Our starting design was a 125-residue nanobody with no dependable predicted position on its target, the putative glyoxalase superfamily protein PhnB. Every structure and outcome here came from prediction, and none was measured.

The target sequence was: MNAIHELYPYLRVRNAARAIEFYAQAFGGVEQFRLTEPGGRIGHAEVKIGPATVMLSDEYPEHDMLGPTGDSRPSVLLHIHCDDVDELFARAVAAGATVVRPLI

The nanobody began as: QVQLVESGGGSVQAGGSLRLSCAASGYTFSKYLVGWFRQAPGKEREGVAALIGPRGRPYYADSVKGRFTVSLDNAKNTVYLQMNSLKPEDTALYYCAAFGAFLPFIFSPKAYDYWGQGTQVTVSA

Predicted starting complex, target first:
């Protein structure tokens, strides 16, 4: 039997360095490490948010690997369950998140 | 200047073991992806094993899982490939590759900038 041991979301973003900063500010994400090309492009990074690890990289257009644009409609969401949703929502907005659906 | 030197190749009978080494100068394995590739005559270069340097997290091709182990000695700045239960199909020129940062291509030669000269492994039946 072939057991699955781990599953990670792997995000391709337009600016991985800024995304890492955003996850730290918004969600207390802790950068575990990053692999950076000589020109500064981040090819791989890992951020721990609570019990989960999120993987991410900059774009690699030479391999047709692009991040979302402003008019993208992503089919995947990162759902966060936390103790105080009002506090986390406010923290995310202060860190630069865009509100799509306000809290009730 | 980055230089990679493989060693430890040789001839062995099927079922035997070899340990390959890759020593680096001008490069720190613990900051990048590092990979082992092999190329048999008439075939394309294929990924065998790799590490995420900072984590020491290994990845293996299906054909070598359970038989090969990749490891990193930070103090010696040297990557190893322990090859056990060798088969004639493992006969190839083995390369160390360095300076990778894009994990989705960890087994693609195009993800790596620097290559050693290779060390020959020959496994007789």
């Amino acid at each position: 039997m072939n057991a699955i041991h781990e599953l990670y979301p792997y995000l391709r973003v337009r600016n991985a360095a800024r995304a890492i900063e955003f996850y730290a500010q918004a969600f207390g994400g802790v950068e575990q490490f990053r692999l950076t090309e000589p020109g500064g492009r981040i090819g791989h990074a890992e951020v721990k948010i609570g019990p989960a690890t999120v993987m991410l990289s900059d774009e690699y257009p030479e391999h047709d690997m692009l991040g979302p644009t402003g008019d993208s409609r992503p089919s995947v969401l990162l759902h966060i369950h936390c103790d105080d949703v009002d506090e986390l929502f406010a923290r995310a907005v202060a860190a630069g998140a865009t509100v799509v659906r306000p809290l009730i | 200047q980055v230089q990679l030197v493989e060693s430890g190749g040789g001839s062995v009978q099927a079922g035997g073991s070899l340990r390959l080494s890759c020593a680096a100068s001008g490069y720190t394995f613990s900051k990048y992806l590092v990979g082992w590739f092999r190329q048999a005559p008439g075939k394309e270069r294929e990924g065998v094993a790799a590490l995420i340097g900072p984590r020491g997290r290994p990845y293996y091709a299906d054909s070598v899982k359970g038989r090969f182990t990749v490891s990193l000695d930070n103090a010696k700045n040297t990557v190893y490939l322990q090859m056990n239960s060798l088969k004639p199909e493992d006969t190839a020129l083995y390369y160390c590759a360095a300076f990778g940062a894009f994990l989705p291509f960890i087994f693609s030669p195009k993800a790596y900038d620097y290559w050693g000269q290779g060390t020959q492994v020959t496994v007789s039946a």

Numbering runs sequentially along each chain, and residues are the nanobody's unless assigned to the target. Each mutant was built from, and compared with, the best design so far, the incumbent.

The first mutant had glycine in place of Arg55 in CDR2 and threonine in place of Leu103 in CDR3. It scored below the starting design. Neither had a reliable placement, so contacts could not explain the difference.

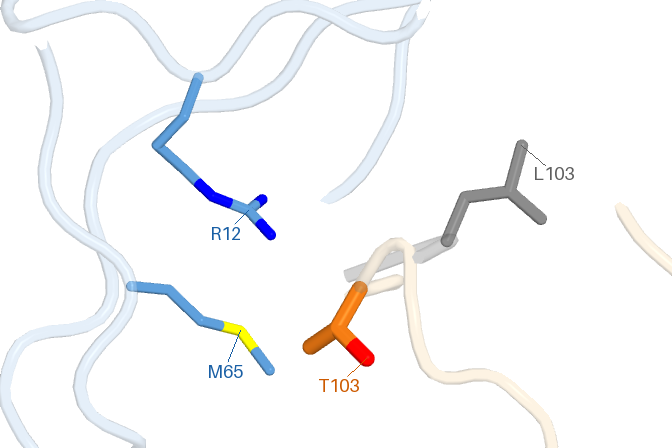
Threonine in place of Leu103 appears near target Arg12 and Met65, with the old side chain gray, the new one orange and target residues blue. These views use one predicted model apiece and draw its polar contacts as dashes; the text counts only contacts that most of the models share.

Next came glutamine in place of Lys31 and lysine in place of Leu33 in CDR1, with lysine in place of Arg55 and glutamate in place of CDR3's Phe105. This scored below the start, again without an interpretable interface.

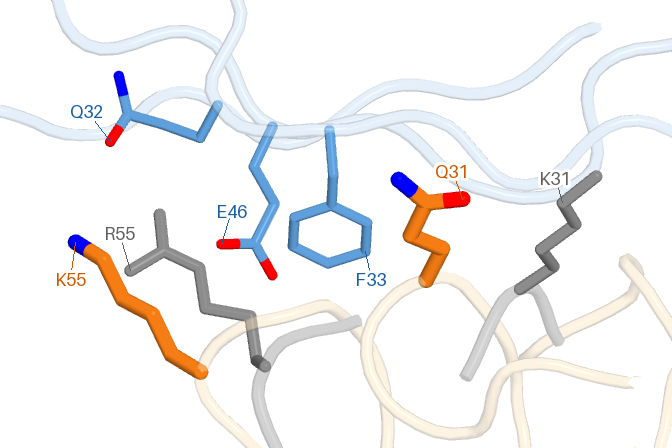
Lys55 and Gln31 are shown with target Gln32, Phe33 and Glu46.

With asparagine in place of Tyr32 in CDR1 and leucine in place of Phe105, the nanobody scored above the start and became the incumbent. A credible pose emerged: Asn32 hydrogen-bonded to the backbone of target Thr36, and Leu105 rested against target His63. Smaller side chains may have let the loops settle, though neither swap was tested alone.

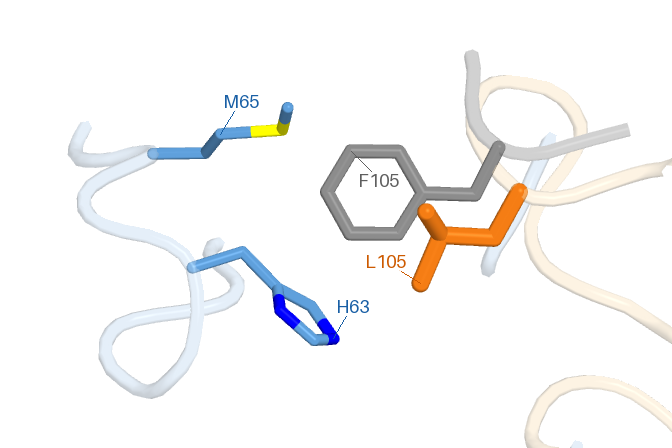
Leucine replaces Phe105 beside target His63 and Met65.

The next mutant combined leucine in place of Ile52 in CDR2 with three CDR3 swaps: tryptophan in place of Phe99, asparagine in place of Phe102 and phenylalanine in place of Pro104. It scored above the incumbent, and all four were kept. Position 52 still met target Phe33. Trp99 preserved packing against target Pro38 and added a hydrogen bond to the target's Thr36 backbone, something a phenylalanine side chain cannot offer.

Phe104 lay against target Tyr10, which proline had only grazed. Asn102 kept just Tyr60 of the old ring's target partners, Gly43, Tyr60, His63 and Met65, while Leu105 spread onto target Tyr60 and Met65. Arg57 moved its salt bridge from target Glu46 to Glu6, and some packing on target Leu35 disappeared. The gains apparently outweighed the losses.

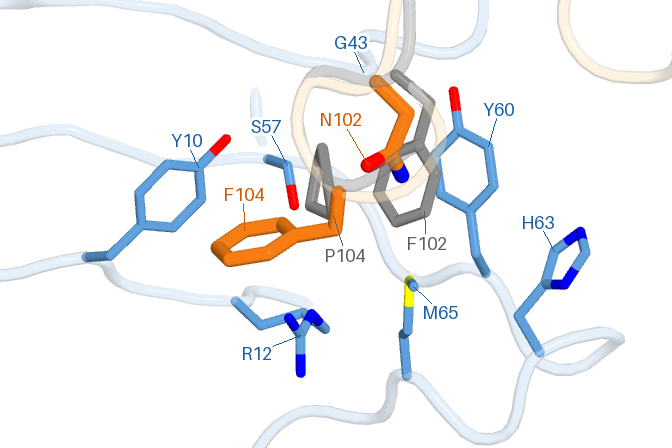
Asn102 and Phe104 appear with target Tyr10, Tyr60, His63 and Met65.

Tyrosine in place of Leu33, with valine in place of Leu52, scored below the incumbent. Tyr33 reached target Leu35 more fully, but the shorter Val52 left target Phe33, and Arg55 lost both that ring and its salt bridge to target Glu46. A loosened CDR2 plausibly accounted for the drop.

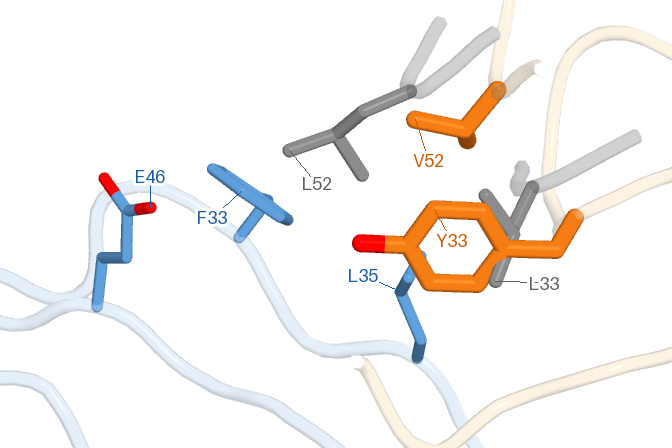
Val52 and Tyr33 are drawn with target Phe33, Leu35 and Glu46.

A mutant with aspartate in place of Leu103 and glycine in place of Leu105 scored far below the incumbent. Leu103 had covered target His44, and Leu105 target Tyr60, His63 and Met65. No reliable pose remained, probably because neither replacement supplied that nonpolar surface.

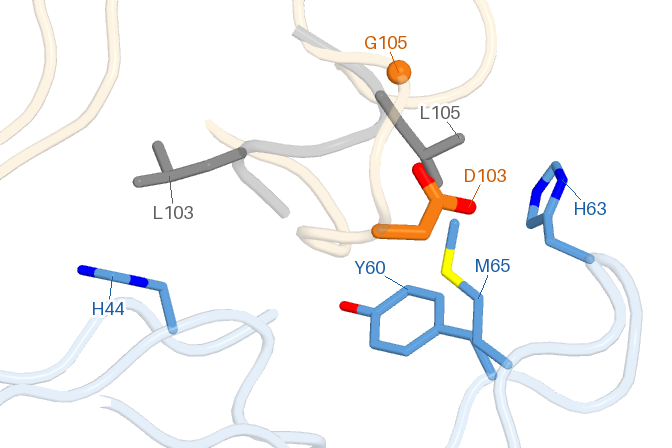
Asp103 and Gly105 appear with target His44, Tyr60, His63 and Met65.

Then came isoleucine in place of Leu33, asparagine in place of Trp99, glycine in place of Ala101 and alanine in place of Asp113. Together they scored below the incumbent. Gly101 retained the backbone hydrogen bond to target His44, and Ile33 took over packing against target Leu35. However, positions 99 and 113 now only skimmed target Pro38, a likely cost of shrinking both side chains.

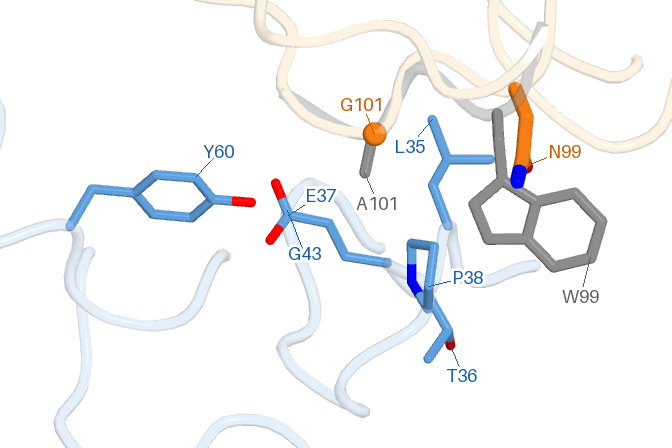
Gly101 and Asn99 are shown near target Leu35, Thr36 and Pro38.

Valine in place of both Pro54 and Asn102 scored below the incumbent. The valines kept their respective target partners, Phe33 and Tyr60, and packing around target Leu35 grew. Perhaps it mattered more that Leu105 left target Tyr60, but the contacts gave no clear answer.

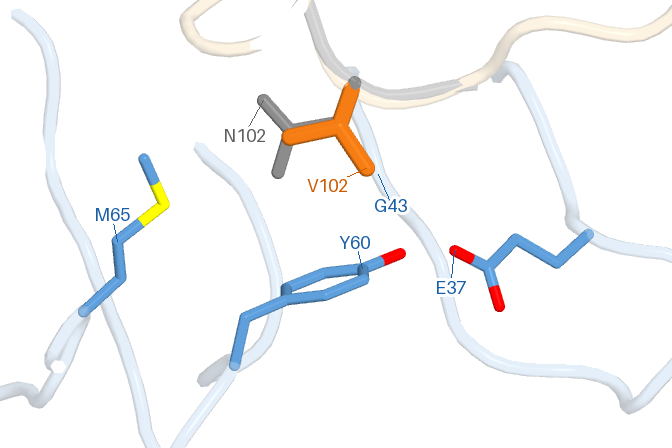
Valine replaces Asn102 near target Gly43, Tyr60 and Met65.

Histidine in place of Arg55 and tyrosine in place of Trp99 scored about level with the incumbent, which stayed. His55 still touched target Phe33 and exchanged the salt bridge to target Glu46 for a hydrogen bond. Tyr99 covered target Pro38 without bonding to target Thr36. Similar packing seemed to make this pair an adequate substitute.

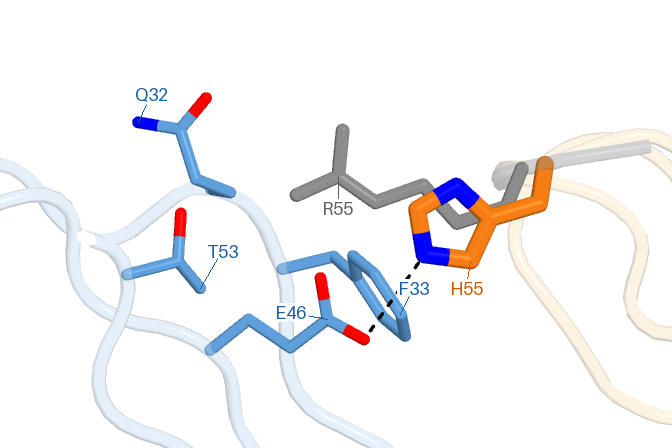
Histidine replaces Arg55 beside target Phe33 and Glu46.

With proline in place of Arg57 and leucine in place of Ala101, the score fell far below the incumbent's. The pose became uncertain. Arg57 had paired with target Glu6, while Ala101 had nestled against target Leu35, bonding backbone to backbone with target His44. Leucine may have crowded that close approach, or proline distorted CDR2.

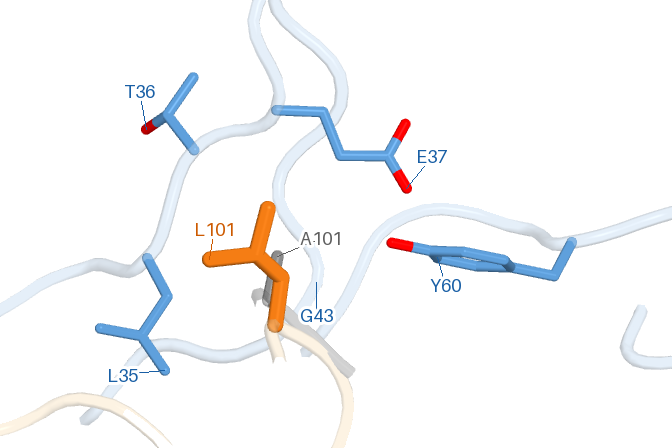
Leucine replaces Ala101 near target Leu35, Glu37 and Gly43.

Another mutant carried glutamate in place of Leu33, valine in place of Leu52, aspartate in place of Gly100 and isoleucine in place of Leu105. It scored far below the incumbent and could not be placed reliably. Positions 33 and 100 had bordered target Leu35, a hydrophobic neighbor presumably ill suited to two acids. The other swaps may also have disturbed established packing.

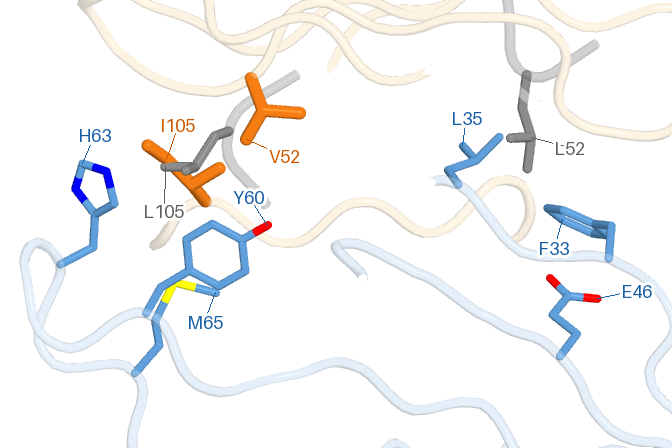
Ile105 and Val52 appear with target Phe33, Tyr60, His63 and Met65.

Valine in place of Gly100, together with glycine in place of Asn102, scored far below the incumbent and left no convincing pose. The side chain that had met target Tyr60 was gone, and branched valine may have prevented a loop shape that glycine allowed.

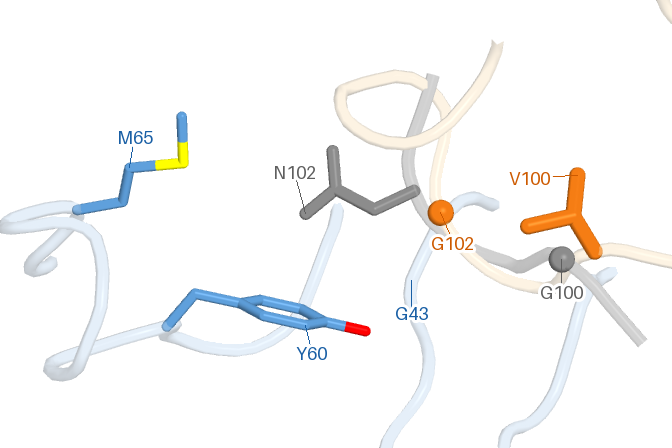
Gly102 and Val100 are drawn with target Gly43, Tyr60 and Met65.

Pairing methionine in place of Gly100 with glycine in place of Leu103 gave a score far below the incumbent's, with placement unresolved. Added bulk near target Leu35 could have been responsible, as could removing the side chain against target His44.

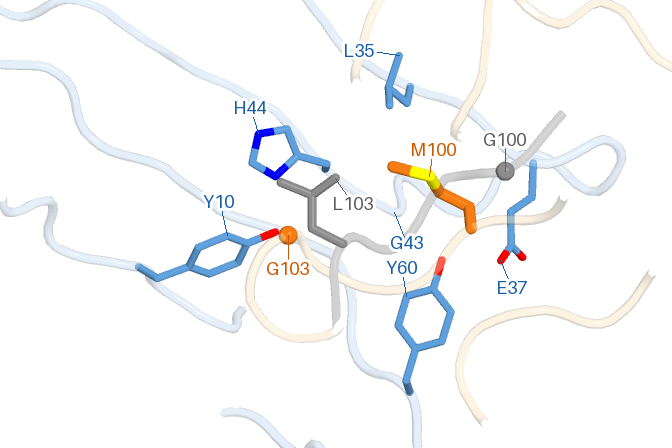
Gly103 and Met100 are shown with target Tyr10, Leu35 and His44.

Glutamate in place of Leu103 and valine in place of Phe104 scored below the incumbent. Yet they still met target His44 and Tyr10, respectively, and valine added target Met65. The contacts did not explain this, though partly burying a charge or losing an aromatic face might have been costly.

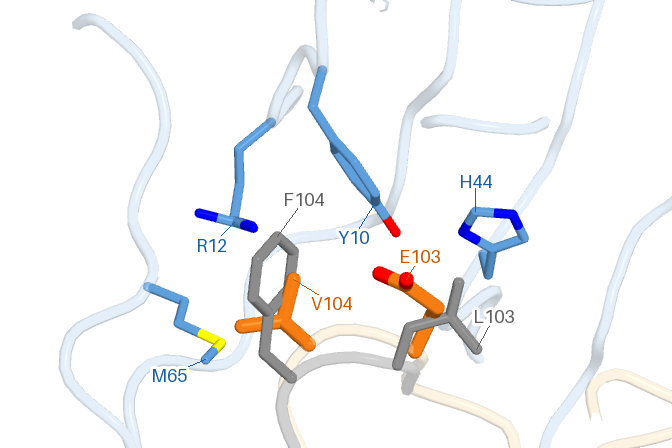
Val104 and Glu103 appear with target Tyr10, His44 and Met65.

With phenylalanine in place of Asn102 and glutamine in place of Leu103, the mutant scored far below the incumbent. No trustworthy pose survived to show the packing on target Tyr60 and His44. An earlier incumbent had accommodated Phe102, so the trouble may have been polar glutamine or the ring's changed surroundings.

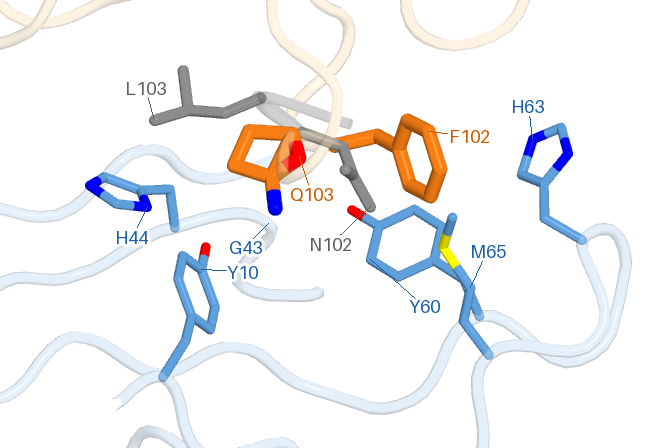
Phe102 and Gln103 are drawn with target His44, Tyr60 and His63.

Isoleucine in place of Leu103, with asparagine in place of Leu105, scored below the incumbent. Ile103 touched target Tyr10 as well as His44, but Asn105 merely brushed target His63, abandoning Tyr60 and Met65. Asn102 and Phe104 also lost their aromatic target partners, suggesting that CDR3 had shifted unfavorably.

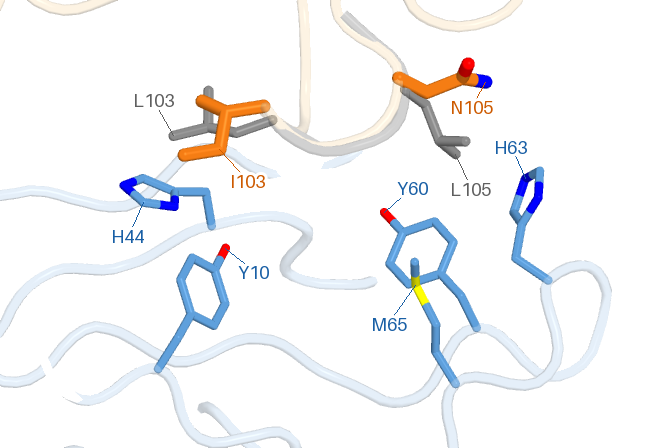
Asn105 and Ile103 appear with target Tyr10, His44, Tyr60 and His63.

Phenylalanine in place of Leu103 and tyrosine in place of Leu105 scored far below the incumbent, with no settled pose. The rings may have been too bulky where the leucines had fitted against target His44, Tyr60, His63 and Met65.

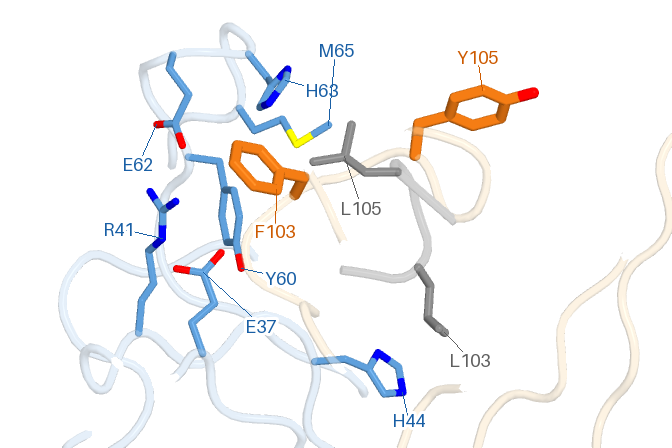
Phe103 and Tyr105 are shown with target His44, Tyr60, His63 and Met65.

Proline in place of Leu103, with glycine in place of Ala111 in CDR3, scored above the incumbent, and both were kept. Pro103 stayed against target His44, while position 111 made no lasting target contact before or after. Asn32 regained its bond to the target's Thr36 backbone, and Leu33 and Leu52 closed onto target Leu35, although Arg57 lost target Glu6. Proline may have stiffened the loop usefully, but its effect could not be separated from glycine's.

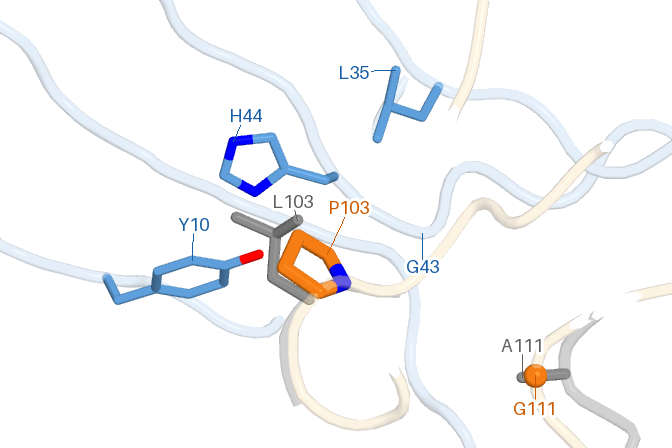
Pro103 and Gly111 appear with target Tyr10, Leu35 and His44.

That mutant was the best overall, scoring far above the start, with a moderately confident predicted interface. It carried Asn32, Leu52, Trp99, Asn102, Pro103, Phe104, Leu105 and Gly111.

Its sequence was: QVQLVESGGGSVQAGGSLRLSCAASGYTFSKNLVGWFRQAPGKEREGVAALLGPRGRPYYADSVKGRFTVSLDNAKNTVYLQMNSLKPEDTALYYCAAWGANPFLIFSPKGYDYWGQGTQVTVSA

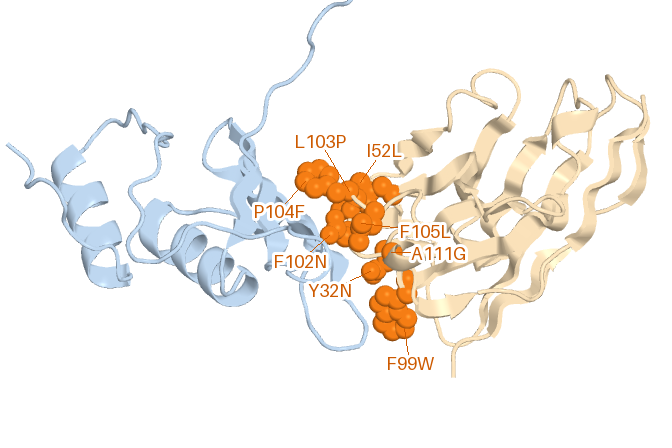
The whole complex shows the target in pale blue and the nanobody in pale orange, with changed side chains as orange spheres.

So what did this target want? The predictions favored fitted, largely nonpolar packing from CDR3: an aromatic at 99 against target Pro38, proline at 103 against target His44, phenylalanine at 104 against target Tyr10, and leucine at 105 across target Tyr60, His63 and Met65. They favored small residues at 100 and 101, where the backbones met, and asparagine at 102. Leu33, Leu52 and Pro54 covered the target's Phe33 and Leu35 patch, supported by hydrogen-bonding side chains at 32 and 55 facing target Thr36 and Glu46.

Because swaps always came in groups, the cautions remain inferences. The predictions disfavored bulk at 100 or 101, charge beside target Leu35, polar side chains at 103, and anything tiny, polar or aromatic at 105.